Side-chain substitutions in a minibinder against a bacterial HxlR-type protein

A binder for this site has to cover a surface that is both highly charged and chemically mixed. The target is a bacterial HTH hxlR-type domain-containing protein. Its helices and loops present arginines and a lysine interspersed with glutamates, next to a stretch rich in proline and valine. Burying charged groups costs them their water, so the binder must offer polar partners while also fitting the nonpolar surface.

Target sequence: MDKNKKYNCFFEFTLDIVGGKWKPIILYYININSVARHSELKRFIPSINERMLTRQLRELEEDNLIERKVYPVVPPKVEYRLTEYGKSLIPILKSLVLWGKDYAKAIKFDNFKMDLPE

The starting design is a helical minibinder of 91 residues: MSEELRRLVRRLRRLFRRVYERLGEDVEELERDFRDIRRRLRRGESVSRQLAYYDGVAYSYYDNEKITPEEYMAIYRAIERIRRILREAAQ

In silico complex, binder last:
Amino acid sequence: MDKNKKYNCFFEFTLDIVGGKWKPIILYYININSVARHSELKRFIPSINERMLTRQLRELEEDNLIERKVYPVVPPKVEYRLTEYGKSLIPILKSLVLWGKDYAKAIKFDNFKMDLPE
Amino acid sequence: MSEELRRLVRRLRRLFRRVYERLGEDVEELERDFRDIRRRLRRGESVSRQLAYYDGVAYSYYDNEKITPEEYMAIYRAIERIRRILREAAQ
């Protein structure tokens, strides 16, 4: 979120926080697995590159939707989990999934991976 | 800014440039970012967001096996030395 921006409505504000192609997918993956590392997210979303993934994770952390845990080893091990605000978004994301399933059926679109998380 | 700080920033840029060239990443963006880092340091402005970003990018490459542990540790140590100098200068 841009702290200096004046928003036209709450929907614009919401999209600035969790909008775009990557942030909802990242949050959904972390929810399914409870915790995620960079490499696990990259494998789940192979089209995202490491620079973009880093930027997305930083923005989500700055907006308090995920938290970062660093294990005291060398090299460091880094994990991400949802915060309470991050968790509060999950029912909304699940509603988007349900809408997408209905829409895909209506237009007869079936090009999905066999083991899609729900 | 100190000569040590200037040398460390130059080293960090070079480490990343080699990685970016090998991986086909956007070298021009890297160069613009490092020009901005040097400018901010000359003005006494914070670079903590930029350092955190590059720390994260290096870690992501390391975790995804795109750079070696040795490459990651060189970047990590350079960033930590820069952070230490900046903390001491703020005291």

Every structure and outcome here comes from prediction, and no binding has been measured. Each trial makes one substitution in the binder and compares the variant with the incumbent, the best design up to that point.

Trial 1 makes V57A in binder helix 3, where the valine rests against target R51 and T54. The variant underperforms the incumbent in silico by a wide margin. No reliable binding arrangement is predicted for it. Alanine lacks valine's methyl branches and probably leaves this part of the interface underfilled.

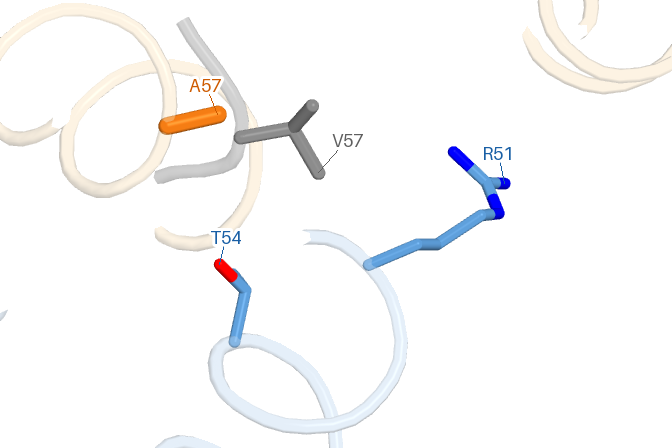
V57A beside target R51 and T54, with the old side chain gray, the new one orange and target residues blue, as in all close-ups. Here and below, any dashes link polar atoms that lie close in one sampled model; the discussion ignores those that don't recur across predictions.

In trial 2, E29I replaces a helix 2 glutamate that forms a salt bridge with target R51. It underperforms in silico, and its placement on the target is uncertain. Isoleucine cannot pair with a guanidinium group, so the lost charge pairing is the likely cause.

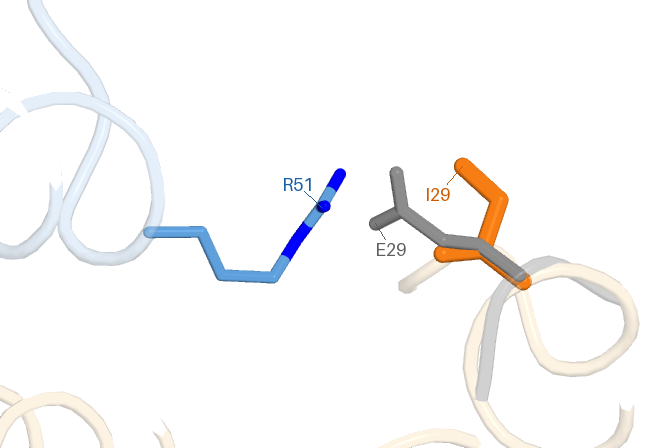
E29I with target R51.

Trial 3 tests E25W in the loop after helix 1. This glutamate lies against target R51 and forms a salt bridge to it, but also sits near the like charge of target E50. In silico, the variant falls far below the incumbent and has no well-defined bound position. Any relief of repulsion is apparently outweighed by the lost charge, the bulk of the indole ring, or both.

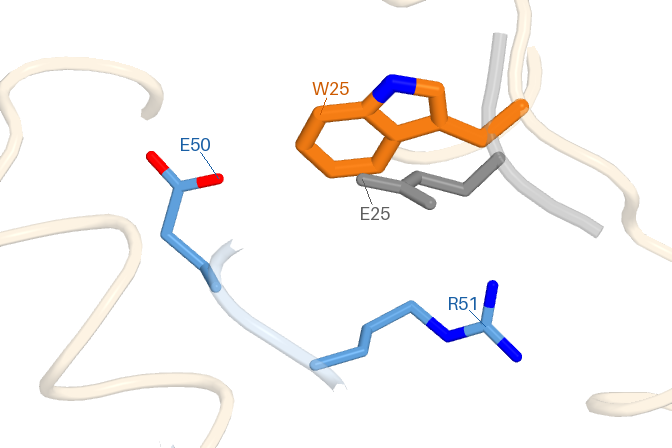
E25W near target E50 and R51, with the variant laid onto the earlier design's pose.

Y61R, in trial 4, changes a helix 3 tyrosine that leans on target E50. The result is a large underperformance in silico, with no dependable docking. Although arginine could pair with E50, it gives up a rigid aromatic surface and brings positive charge near target R51, either of which may be costly.

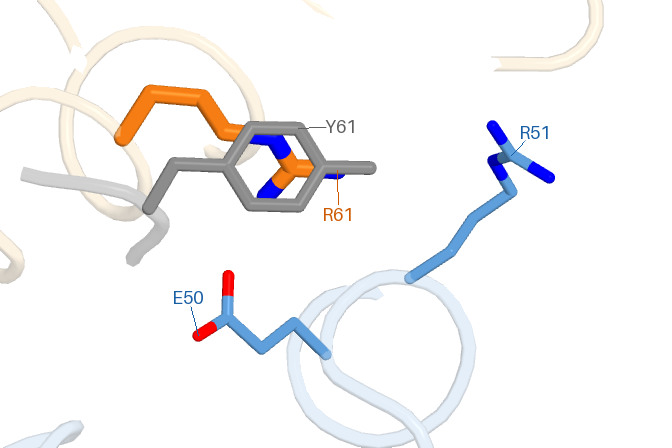
Y61R with target E50 and R51.

Trial 5 returns to the valine contacting target R51 and T54, with V57F. The variant performs about as well as the incumbent in silico and is not retained. Phenylalanine keeps those contacts and reaches target R55, while binder E25 loses its close packing with R51 and binder Y53 its contact with T54. The gains and losses plausibly cancel.

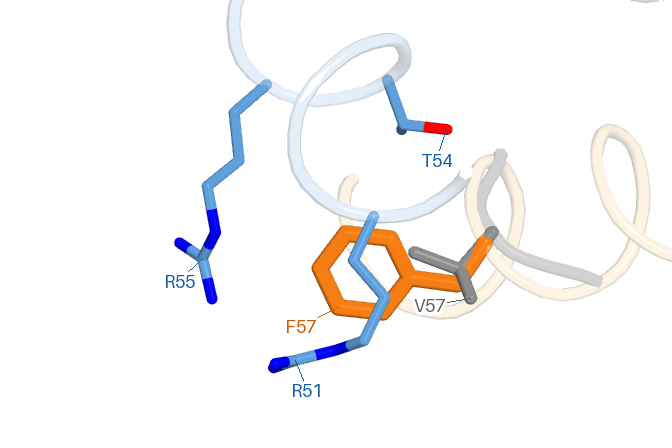
V57F among target R51, T54 and R55.

Trial 6 introduces N64Y at the end of helix 3, where asparagine touches target S39, K42 and E50. This substitution strongly underperforms in silico, leaving the complex without a trustworthy model. A tyrosine ring may be too large for the polar niche that the short amide occupies.

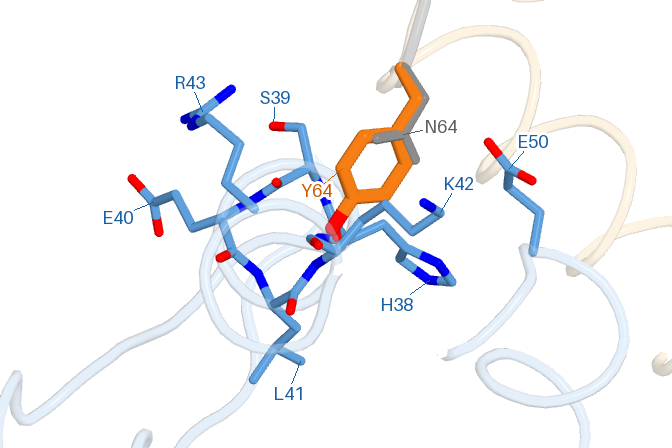
N64Y, laid onto the earlier design's pose, near target residues including S39, K42 and E50.

A89E, in trial 7, alters a helix 4 alanine that has no persistent contact with the target. Performance in silico is essentially unchanged, and the incumbent stays. The glutamate also remains out of contact, which suggests that negative charge added this far from the site does little.

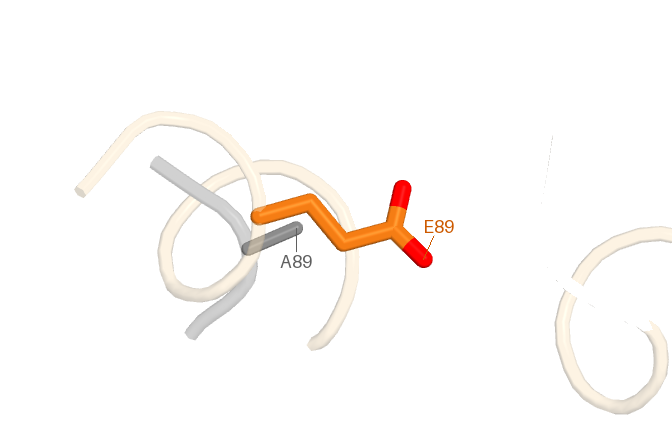
A89E, with no target residue close enough to be drawn.

Trial 8 makes D63S in helix 3. The aspartate forms a salt bridge with target R37, sits against H38, and hydrogen-bonds to the side chain and backbone of S39. The serine variant underperforms in silico and cannot be placed with confidence. A short, neutral hydroxyl probably cannot replace a carboxylate that both balances a charge and accepts hydrogen bonds.

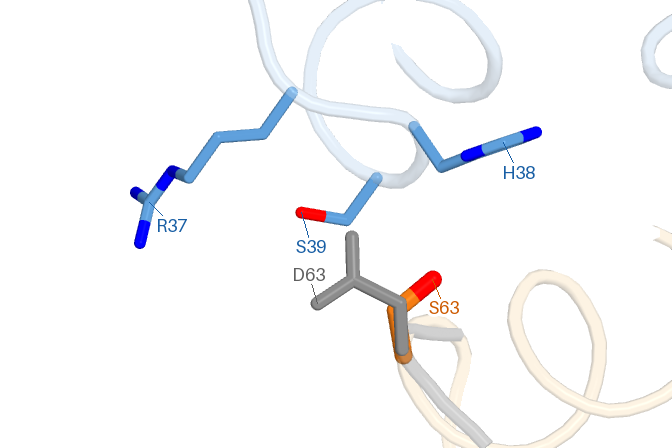
D63S with target R37, H38 and S39.

In trial 9, D26G removes the side chain of a loop aspartate that only grazes target R51. The variant outperforms the incumbent in silico and replaces it, so D26G is carried forward. Glycine is just as marginal a contact for R51, but binder A52 gains a backbone hydrogen bond to target R58. The local contacts do not explain the gain, although glycine's conformational freedom may let the loop and its flanking helices settle better.

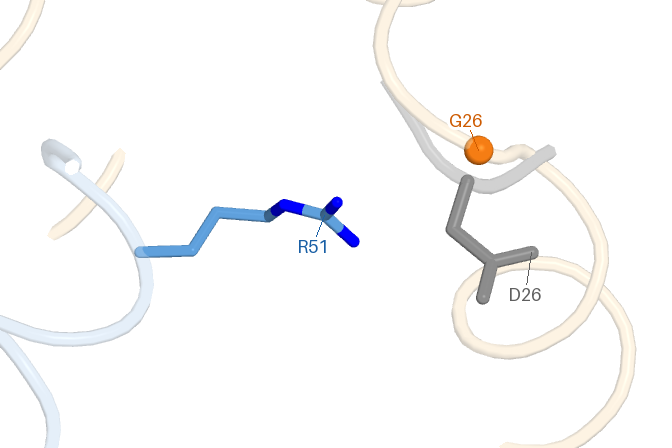
D26G near target R51.

Trial 10 tests G56S in helix 3, where glycine makes a backbone hydrogen bond to target T54. In silico it underperforms the new incumbent severely, and no convincing complex emerges. Serine has the same backbone groups, so the likely problem is that its side chain obstructs the close approach of the helix.

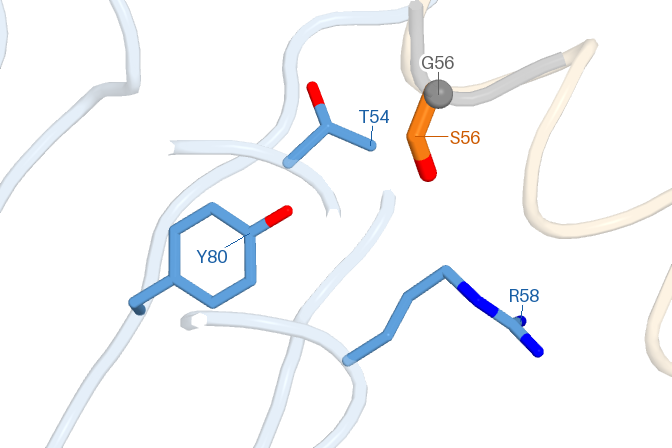
G56S with target T54, R58 and Y80.

Y59D, in trial 11, replaces a helix 3 tyrosine that lies against target H38, P76, K77 and V78 and hydrogen-bonds to R37 and the backbone of P76 and V78. The variant underperforms heavily in silico, with its bound position unresolved. Despite the basic target residues nearby, aspartate probably lacks the surface and reach to stand in for the ring and its hydroxyl.

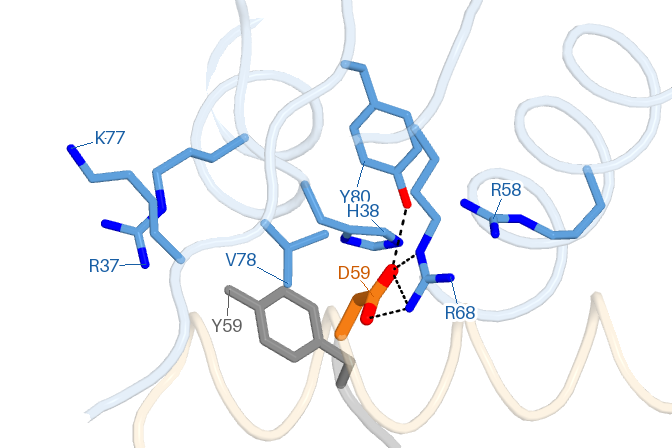
Y59D among target residues including R37, H38, K77 and V78.

Trial 12 makes N64A, shortening the asparagine that in this incumbent touches target S39 and K42. A large underperformance in silico follows, and the docking is again unreliable. Since a smaller residue fares as poorly as tyrosine did, bulk cannot be the whole explanation. The amide's particular size and polarity seem to matter.

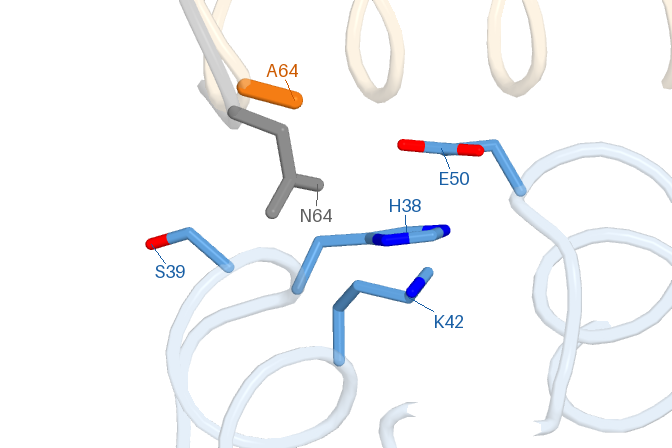
N64A with target H38, S39, K42 and E50.

In trial 13, V57L lengthens the side chain that meets target R51 and T54. It is roughly level with the incumbent in silico and is not adopted. Leucine keeps both neighbors and adds target E50, which binder N64 now touches too, while binder E25 moves away from that like charge. Binder Y53 trades a hydrogen bond to target R55 for one to the R51 backbone, and binder G56 loses its bond to T54. The rearrangement appears to bring no net benefit.

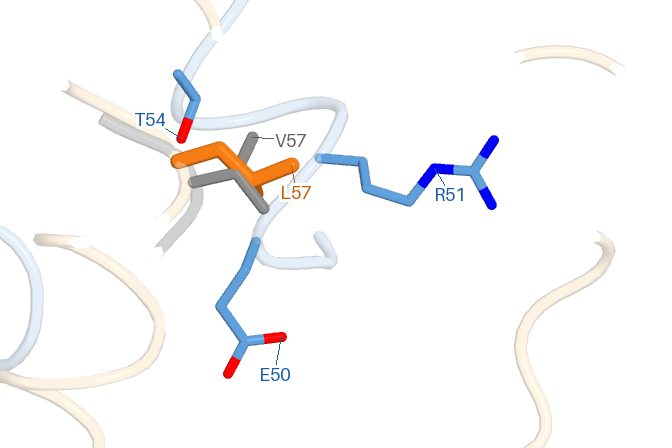
V57L with target E50, R51 and T54.

Trial 14 introduces Y20E in helix 1, where the tyrosine rests against target R51. This variant outperforms the incumbent in silico by a large margin and takes its place, carrying both D26G and Y20E. The new glutamate forms a salt bridge with R51, as does binder D33. Binder E29 now lies against that arginine, and binder Y53 hydrogen-bonds to its backbone. Meanwhile binder E25 gives up its salt bridge to R51, A52 its bond to target R58, and D63 its packing against target S39. The likely source of the gain is a reorganized acidic pocket that suits the arginine's positive charge better than the aromatic contact did.

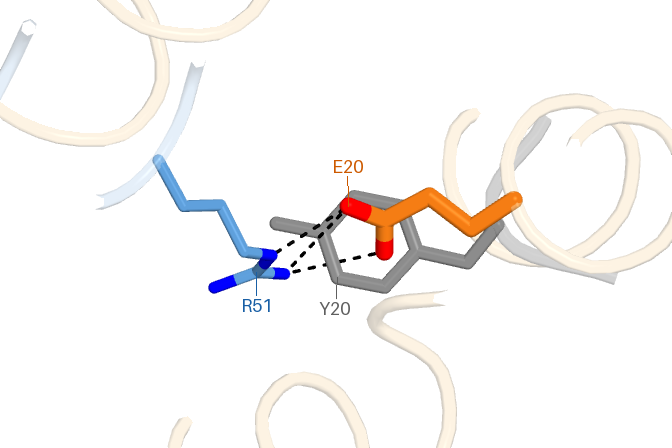
Y20E with target R51.

N64R, in trial 15, again changes the asparagine beside target S39 and K42. The variant markedly underperforms in silico and has no credible placement. Arginine is long and could be repelled by K42. Taken with tyrosine and alanine, it points to a niche with narrow requirements for shape and polarity.

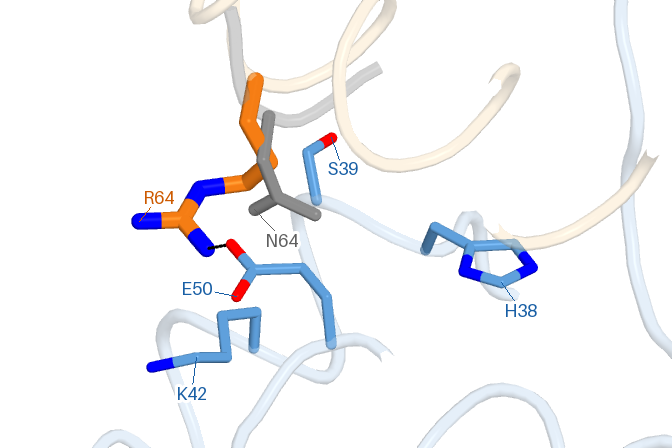
N64R with target H38, S39, K42 and E50.

Trial 16 repeats Y59D on the current incumbent, whose tyrosine still contacts target H38, P76, K77 and V78 and hydrogen-bonds to the P76 and V78 backbone. Once more the substitution underperforms greatly in silico, without a reliable bound arrangement. The acidic pocket around target R51 apparently cannot compensate for losing this ring.

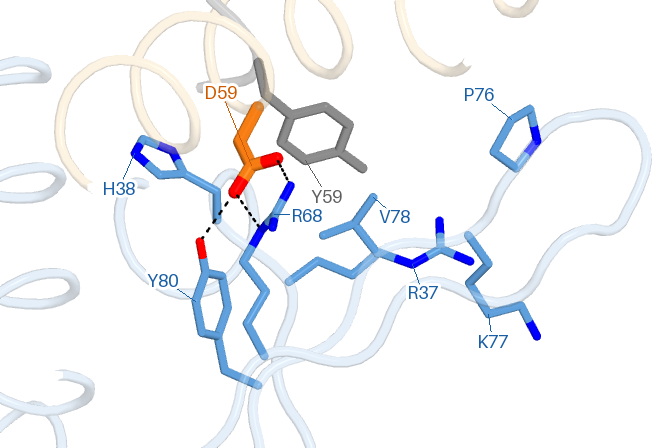
Y59D among target residues including H38, P76, K77 and V78.

Trial 17 applies V57L with Y20E present, the valine still touching target R51 and T54. In this background the variant underperforms sharply in silico. Leucine contacts target E50 and R51 but no longer T54. Binder G56 loses its hydrogen bond to T54, and binder Y59 loses its bond to the target P76 backbone. Because the G56 bond also disappears in trial 13 at no net cost, that loss alone is an unlikely explanation. The reorganized pocket may leave less room for leucine, displacing helix 3.

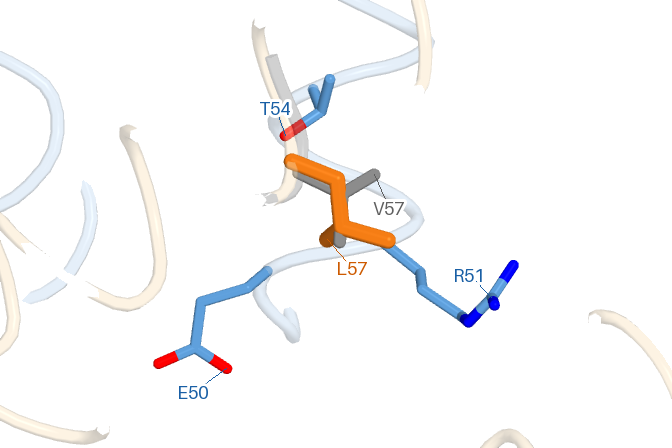
V57L beside target E50, R51 and T54.

Trial 18 retests G56S at the glycine whose backbone bonds to target T54. The variant underperforms in silico, though less severely than in trial 10. Serine loses that bond and only brushes target H38, T54, R58 and R68. Binder R49 comes near the like charge of target R58, and binder M73 loses contact with target P75. These changes fit the inference that even a small side chain here pushes the helix out of position.

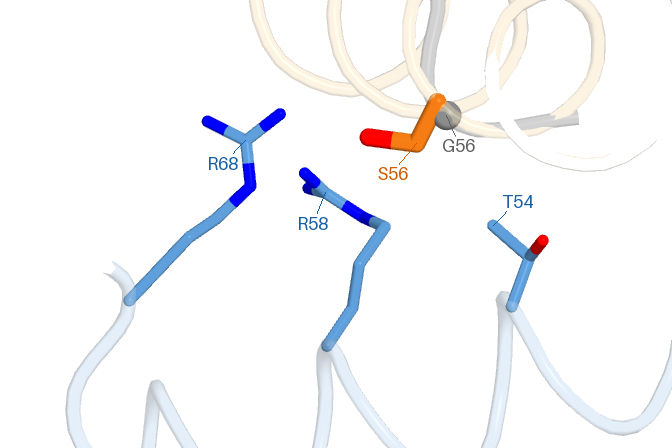
G56S with target T54, R58 and R68.

The best design overall is the trial 14 variant, which carries Y20E and D26G. It far outperforms the starting design in silico, and its interface is predicted with confidence.

Final sequence: MSEELRRLVRRLRRLFRRVEERLGEGVEELERDFRDIRRRLRRGESVSRQLAYYDGVAYSYYDNEKITPEEYMAIYRAIERIRRILREAAQ

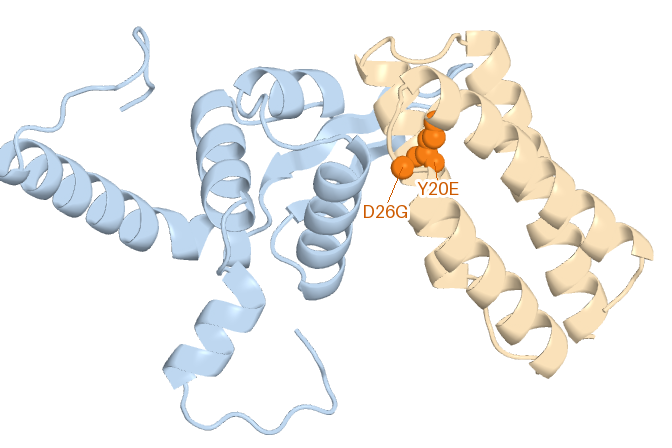
The final complex, with the target pale blue, the binder pale orange and the side chains that differ from the start as orange spheres.

The predictions favor a binder that surrounds target R51 with carboxylates, supplied here by E20, E29 and D33, with E29 also pairing with target R55. The placement of the charge appears to matter, since a distant glutamate changes little and the neighboring loop does better with glycine than aspartate at position 26. Nonpolar replacements for binder E25 and E29 are disfavored in the starting design.

Helix 3 carries most of the remaining modelled interface. The predictions favor glycine at binder position 56 against target T54, and valine at 57, where alanine seems too small and larger residues bring no gain or, for leucine alongside E20, a large loss. They favor tyrosine at 59 against target H38 and P76 to V78, and tyrosine at 61 against target E50. Position 63 is best served by aspartate facing target R37 and S39, and position 64 by asparagine beside target S39 and K42. Binder Y62, Y72 and M73 cover the target's V74 to P76 loop, and binder R49 and K66 pair with target E62 and E50, although these positions remain untested. The changes to avoid, by these predictions, are adding a side chain at 56, exchanging the tyrosines at 59 and 61 for charged residues, removing the charge at 63, and departing far from asparagine's size and polarity at 64.